# A helical minibinder against the chemotaxis protein CheW

The binder covers a stretch of bacterial CheW made up of several strands, a short helix and a loop near the N-terminus, where aliphatic side chains lie among charged ones. It has 63 residues and presents two helices to this surface.

Target sequence: MESKNKDPEQEGAVSEPMLQVVSFELGKEVFAVDILRVQEIIRMMEITEVPNAPEFVEGVISLRGKVIPVVDLRKRFHIPVKEHNPQERIIVVKISDKPLGVIVDSVLEVLRFLKDEIEPTPAVFNHMDSQCFAGVAKAKDRLLIILDETKILSDSEQRRL

Starting binder: SREELIERAMDAQRELGNLMLKILRILDEEEDDDDDDVEEEEDEVYESWRDSQEAYKEALEAL

Backbone model:
């Protein structure tokens, strides 16, 4: 009989995989990026400056023979850069098959969120050019800002680099 | 079934997360011991990383 319940609500609770992210620090803020977009994470290395680039574009690196642009997310989001930070890392993300390195203060952990745990970015973050933010989520007692990596560079900046 | 596709995707997601945690552990180690065992572990992890990303992506598309 149809009144004899399977648990469709339990099936709904596991109806899709969660969003899985890698979290990282920029100053006092915690950000995250979709783990599927991460190509690799490397230690800091020498960056070759590029003339006439935006301030947040640090330059390029050579990684296994490929030239990869590198941006400093602290500068991109107007967060002060720490002196003498050995925890700095470069996260290499893939944007439409093109790698982009992003400098962060540290890489923290892997976290998972249900889609409905992600909320719209609060207006308080508008000063940080929040168009690059896909939303926010709570982890423990901290707010994470979910980054939309495709928005870090404008279309013209991405074509030039 | 849909349940089997979801389980496959969740398994792939867990494996991908575990590989990222292993990558983060490797990065936290001081890199002064460049013997063959460490380099082989790093290469194997990133090879598995690329394979697992593809598997997870395929599992998501199947849903």
């Amino acid at each position: 009989m149809e009144s004899k319940n399977k648990d469709p609500e339990q099936e709904g609770a596991v109806s899709e995989p969660m969003l899985q992210v890698v979290s990282f620090e920029l100053g006092k803020e915690v950000f995250a990026v979709d783990i599927l977009r991460v190509q690799e994470i490397i230690r800091m290395m020498e960056i070759t400056e590029v003339p006439n680039a935006p301030e947040f574009v640090e330059g390029v690196i050579s990684l296994r023979g490929k030239v990869i642009p590198v941006v400093d997310l602290r500068k991109r989001f107007h967060i002060p850069v720490k002196e003498h930070n050995p925890q700095e890392r470069i996260i290499v993300v893939k944007i439409s098959d093109k790698p982009l390195g992003v400098i962060v203060d540290s890489v923290l952990e892997v976290l998972r969120f249900l889609k409905d745990e992600i909320e719209p970015t609060p207006a308080v973050f508008n000063h940080m050019d929040s168009q690059c933010f896909a939303g926010v989520a709570k982890a423990k007692d901290r707010l994470l800002i979910i980054l939309d990596e495709t928005k870090i560079l404008s279309d013209s900046e991405q074509r030039r680099l | 079934s849909r349940e089997e596709l979801i389980e496959r995707a969740m398994d792939a997601q867990r494996e991908l997360g575990n590989l990222m945690l292993k990558i983060l552990r490797i990065l936290d180690e001081e890199e002064d011991d460049d013997d063959d065992d460490v380099e082989e572990e790093e290469d194997e992890v990133y090879e598995s990383w690329r394979d697992s990303q593809e598997a997870y992506k395929e599992a998501l598309e199947a849903l």

Every structure and outcome here reflects a computer model's view of the interface, and none is a laboratory measurement. Each step makes substitutions in the binder and is compared with the working design, the best one so far.

## 1. Leu27 to Tyr, Leu63 to Gln

This variant shows a large loss in predicted affinity. Leu27, in the first helix, rests against CheW's Ile41, Ile42 and Arg43 and forms a backbone hydrogen bond with its Arg89. Tyrosine only grazes Arg43, and the binder shifts position. Terminal residue 63 has no lasting contact either way, so a poorly fitting ring is the likelier cause.

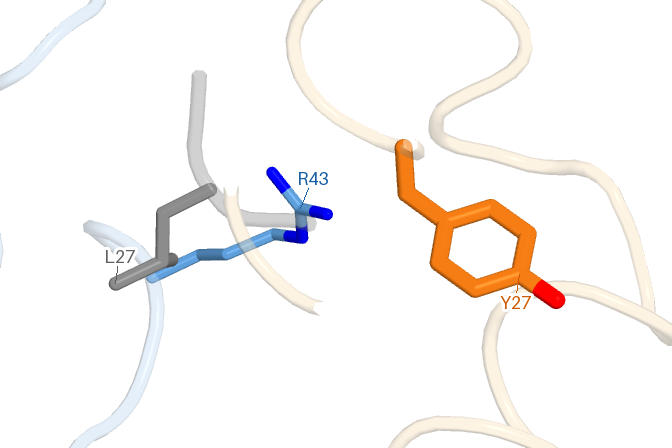
Leu27 to Tyr near Arg43, with the old binder laid onto the new pose, the old side chain gray, the new one orange and target residues blue. Dashes in these pictures mark polar contacts in a single prediction; the text follows the consensus of the predictions, so the two can differ.

## 2. Arg2 to Trp, Met20 to Arg

The computed outcome is a large loss of binding. Binder Arg2 only brushes CheW's Ser15, but Met20, in the first helix, lies among the target's Val22, Ile35, Val38, Ile41 and Val110. The variant cannot be placed reliably, plausibly because this hydrophobic patch offers a charge no partner.

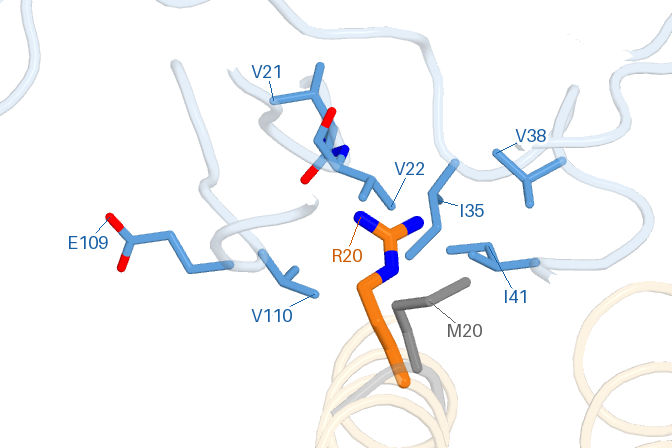
Met20 to Arg, laid onto the earlier design's pose, near target Val22, Ile35, Val38, Ile41 and Val110.

## 3. Met20 to Lys, Tyr46 to Ile

The model reports severely impaired binding, and finds no dependable binding position. Lysine brings a charge to the same patch. In the second helix, isoleucine removes a ring that lies against CheW's Glu40 and a hydrogen bond to the target's Ile41 backbone. Either could contribute.

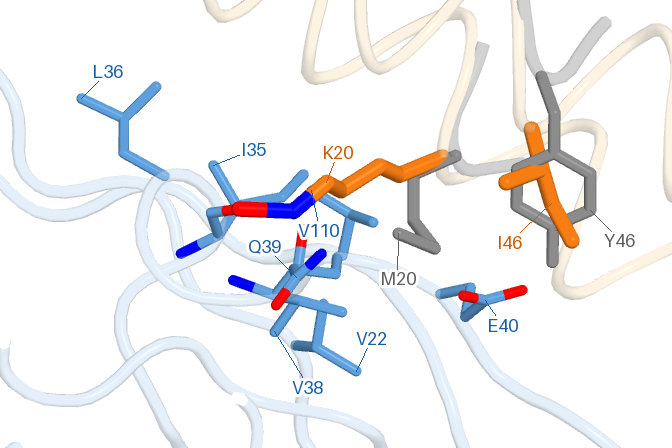
Met20 to Lys and Tyr46 to Ile near target Val22, Ile35, Val38 and Glu40.

## 4. Leu21 to Asn

The predicted effect on binding is neutral. Binder Leu21 leans on CheW's Val110, which the polar asparagine hardly reaches, so this contact appears dispensable. The working design keeps leucine.

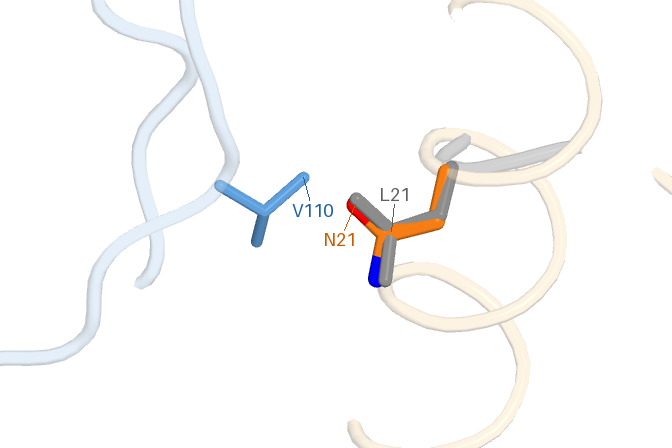
Leu21 to Asn beside target Val110.

## 5. Met20 to Ile, Leu21 to Ile

Following these substitutions, modelled binding is reduced. Binder Ile20 keeps CheW's Val22, Ile35 and Val110 but loses Val38 and Ile41, while Ile21 lets go of Val110. A short, branched residue may span the patch less well than flexible methionine, though the two effects are not separated.

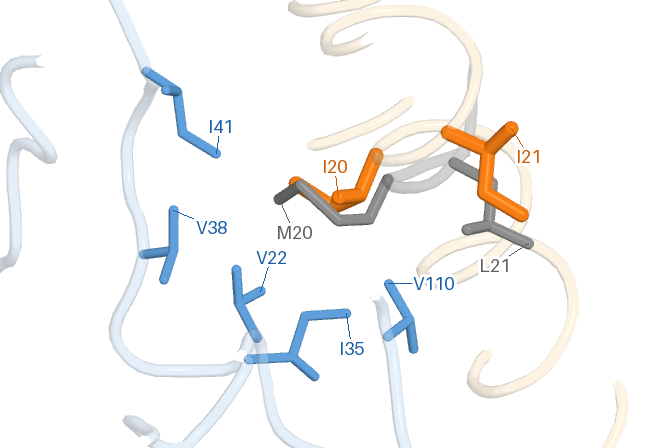
Met20 to Ile and Leu21 to Ile near target Val22, Ile35, Val38, Ile41 and Val110.

## 6. Leu16 to Ile, Leu21 to Ile

This pair gives a loss in predicted affinity. Binder Ile16 meets CheW's Ile35 and Leu36 more closely than leucine does, and Ile21 retains Val110. However, the binder's Ile6 and Met10 lose their hold on the target loop at Val14, Ser15 and Pro17. Isoleucine suits helices less well than leucine and may disturb the first helix.

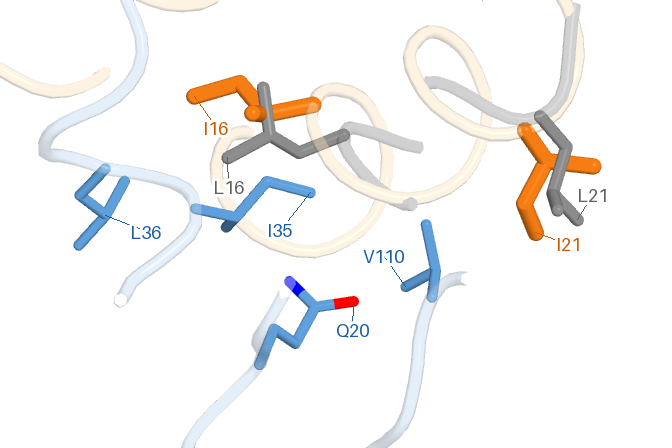
Leu16 to Ile and Leu21 to Ile near target Gln20, Ile35, Leu36 and Val110.

## 7. Ile6 to Tyr, Tyr46 to Phe

The computed outcome is no real change in binding. Binder residue 6 trades CheW's Val14 for Pro17 and keeps Ser15. Phe46 loses the hydrogen bond to the target's Ile41 but stays against Glu40 and reaches Arg64. The hydroxyl seems expendable, at least in this pairing. Neither substitution is kept.

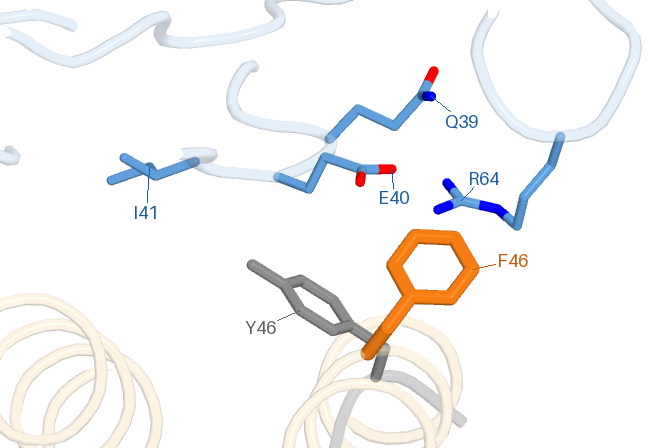
Tyr46 to Phe near target Glu40, Ile41 and Arg64.

## 8. Met20 to Glu

The model indicates severely impaired binding, and yields no trustworthy complex. This lone substitution shows how sensitive binder position 20 is. Burying a carboxylate among CheW's valines and isoleucines would strip away its water with little in return.

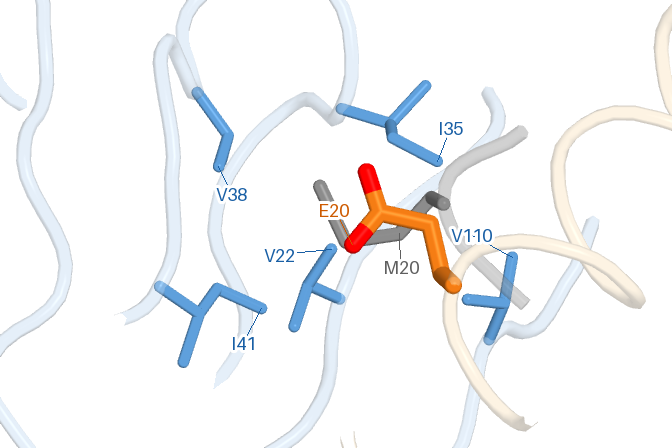
Met20 to Glu near target Val22, Ile35, Val38, Ile41 and Val110.

## 9. Glu29 to Asp, Glu31 to Ile

The prediction for binding is neutral. At the end of the first helix, Asp29 makes a backbone hydrogen bond with CheW's Arg43, which Glu29 only skims. Binder loop residue 31 has no persistent target contact in either form. Both look peripheral, and the working design is unchanged.

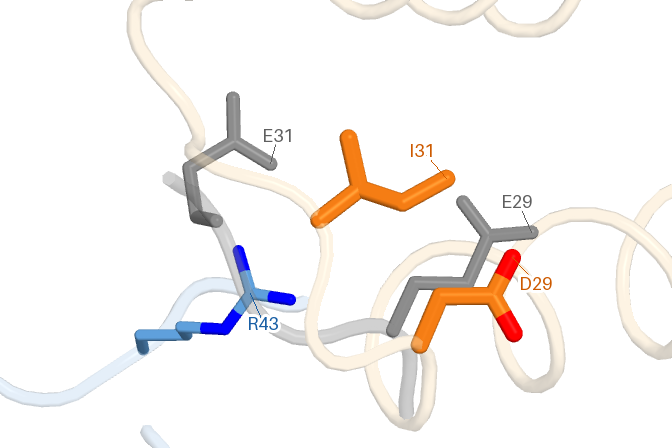
Glu29 to Asp and Glu31 to Ile, with target Arg43.

## 10. Leu27 to Glu, Tyr46 to His

With these substitutions, predicted binding is greatly reduced, and the binder's placement becomes uncertain. Glutamate replaces a hydrophobic partner for CheW's Ile41 and Ile42, while histidine shrinks the ring that covers its Glu40. The nearby target arginines apparently do not compensate, but neither substitution can be blamed alone.

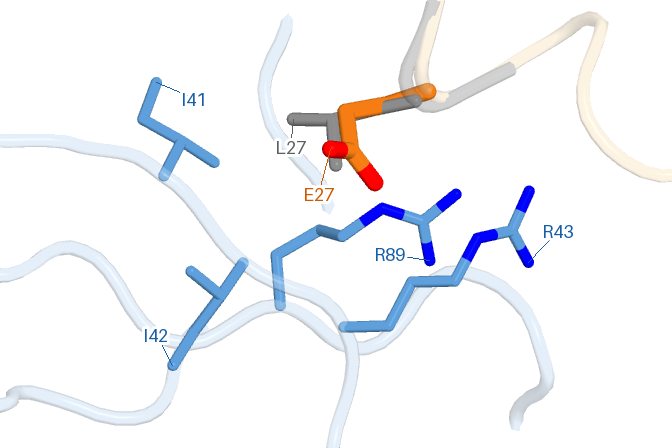
Leu27 to Glu near target Ile41, Ile42, Arg43 and Arg89.

## 11. Met20 to Arg

This variant has a large loss in computed affinity, again without a reliable complex. Arginine at binder position 20 is therefore enough to account for step 2. Together with the glutamate result, this suggests that the hydrophobic patch rejects charge of either sign.

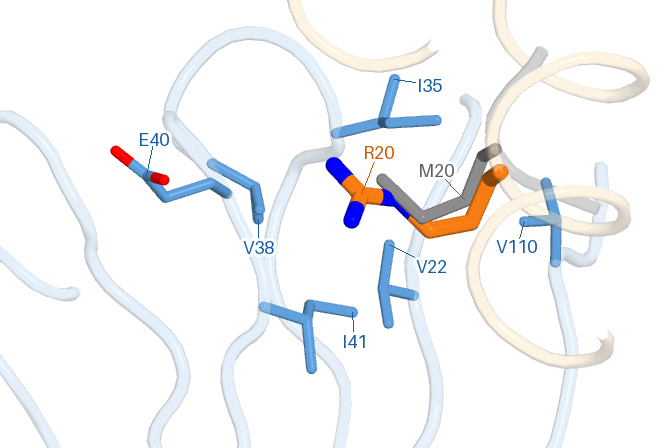
Met20 to Arg near target Val22, Ile35, Val38, Ile41 and Val110.

## 12. Trp49 to Phe

The predicted outcome is a gain in binding. Trp49, in the second helix, contacts CheW's Ile35 and Val38 and hydrogen bonds to the backbone of Val38 and Gln39. Phenylalanine gives up those bonds but stays against Ile35, and binder Gln53 gains contact with the target's Leu36. The smaller ring may let the helix seat better. Phe49 enters the working design.

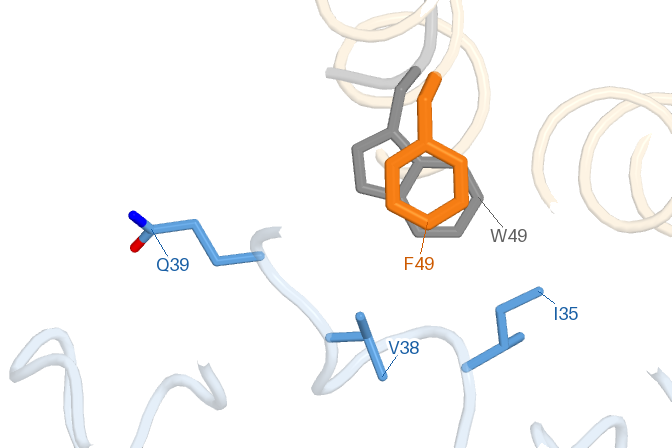
Trp49 to Phe near target Ile35, Val38 and Gln39.

## 13. Ile6 to Leu, Leu24 to Glu

The model points to improved binding. Binder Leu6 extends along CheW's loop from Ser15 to Glu16 and Pro17, while Glu24 keeps the target's Val107 and loses Glu109. The binder's Arg2 gains a hydrogen bond to the Ser15 backbone, and its Gln13 gains one to CheW's Arg112, although Met20 slips off target Ile35.

A better fit along the loop could explain the gain, but the substitutions are not tested separately. Both join Phe49 in the working design.

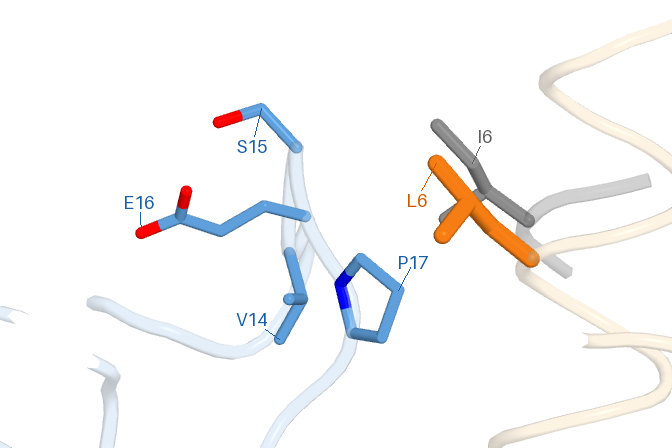
Ile6 to Leu near target Val14, Ser15, Glu16 and Pro17.

## 14. Ile23 to Tyr, Ala59 to Leu

The predicted effect on binding is strongly unfavorable. Ile23, in the first helix, lightly touches CheW's Ile41, whereas tyrosine lies against Glu40. Binder residue 59 has no stable target contact either way. Binder Gln13 loses CheW's Arg112 and Leu27 loses Ile42, so added bulk may displace the helix.

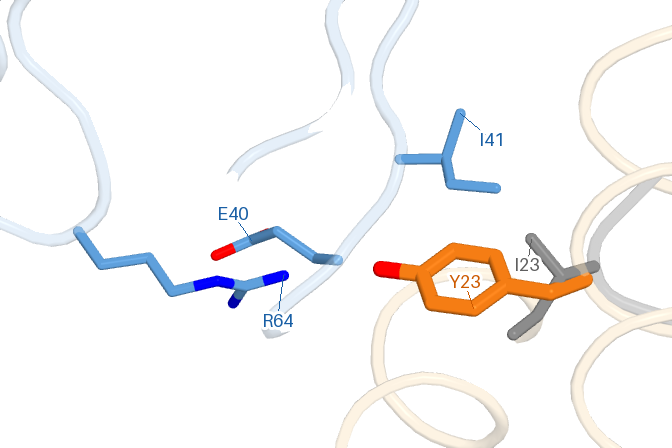
Ile23 to Tyr near target Glu40, Ile41 and Arg64.

## 15. Ile23 to Tyr, Tyr46 to Arg

After these substitutions, modelled binding is reduced. Binder Tyr23 contacts CheW's Glu40 and Ile41 and hydrogen bonds to the Ile41 backbone, a bond that residue 46 gives up. Arg46 forms a salt bridge with Glu40 but sits near the target's like-charged Arg64. That repulsion may offset the new bonds, as may the renewed loss of binder Gln13's bond to Arg112.

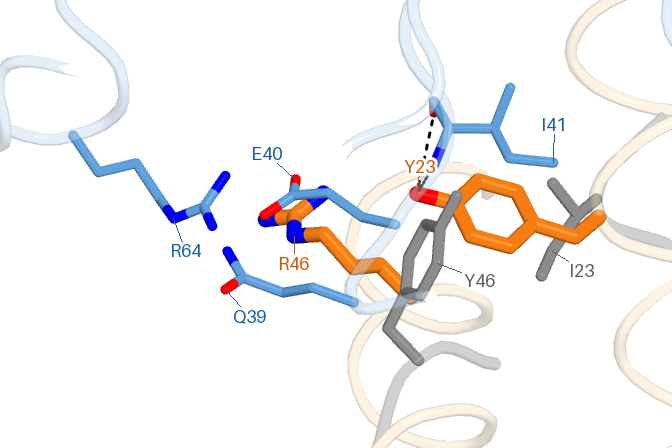
Tyr46 to Arg and Ile23 to Tyr near target Glu40, Ile41 and Arg64.

## 16. Met20 to Leu, Ile23 to Tyr

This variant shows a large loss in predicted affinity. Binder Leu20 keeps methionine's partners and adds CheW's Ile35, so its contacts do not explain the drop. Binder Tyr23 again bonds to the target's Ile41 backbone while Tyr46 loses that bond, and Gln13 parts from CheW's Arg112. Tyr23 is the common suspect in steps 14 to 16, though it never appears alone.

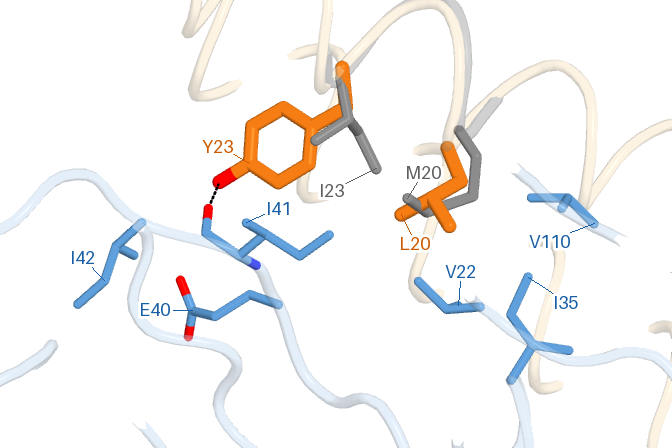
Met20 to Leu and Ile23 to Tyr near target Val22, Ile35, Glu40, Ile41 and Val110.

## The final design

The best design is that of step 13, carrying Ile6 to Leu, Leu24 to Glu and Trp49 to Phe. It is predicted to bind far better than the starting binder, with a confidently modelled interface.

Final binder: SREELLERAMDAQRELGNLMLKIERILDEEEDDDDDDVEEEEDEVYESFRDSQEAYKEALEAL

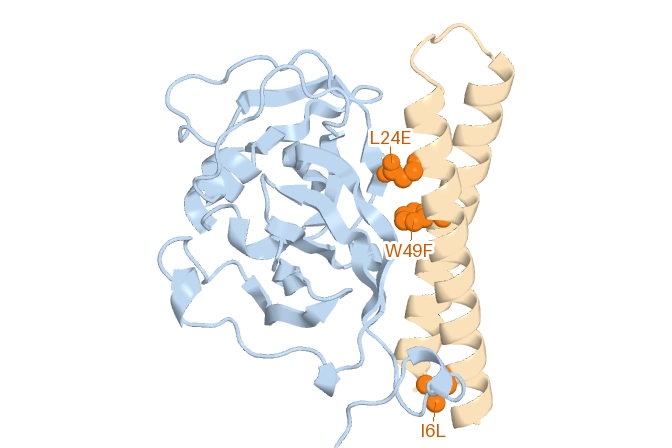
The final complex, with CheW pale blue, the binder pale orange and the side chains that differ from the start as orange spheres.

## What CheW wants from a binder

The predictions favor a flexible hydrophobic residue at binder position 20, against the target's Val22, Ile41 and Val110, and no tested replacement matches methionine. They also favor leucine at 27 against CheW's Ile41 and Ile42, phenylalanine over tryptophan at 49 against its Ile35 and Val38, and probably a tyrosine or phenylalanine ring at 46 over its Glu40.

Around this core, the preferred design lays Leu6 along the target loop, paired with Glu24 beside CheW's Val107. Binder Gln13 hydrogen bonds to the target's Met18, Gln20 and Arg112, and Asp28 pairs with its Arg89, though neither binder position is varied.

Above all, the predictions disfavor charge at position 20. With less certainty, since these come in pairs, they disfavor tyrosine at 23, tyrosine or glutamate at 27, and isoleucine at 16, 20 or 21. New hydrogen bonds and salt bridges do not guarantee better predicted binding, and the fit of the whole interface seems to matter more.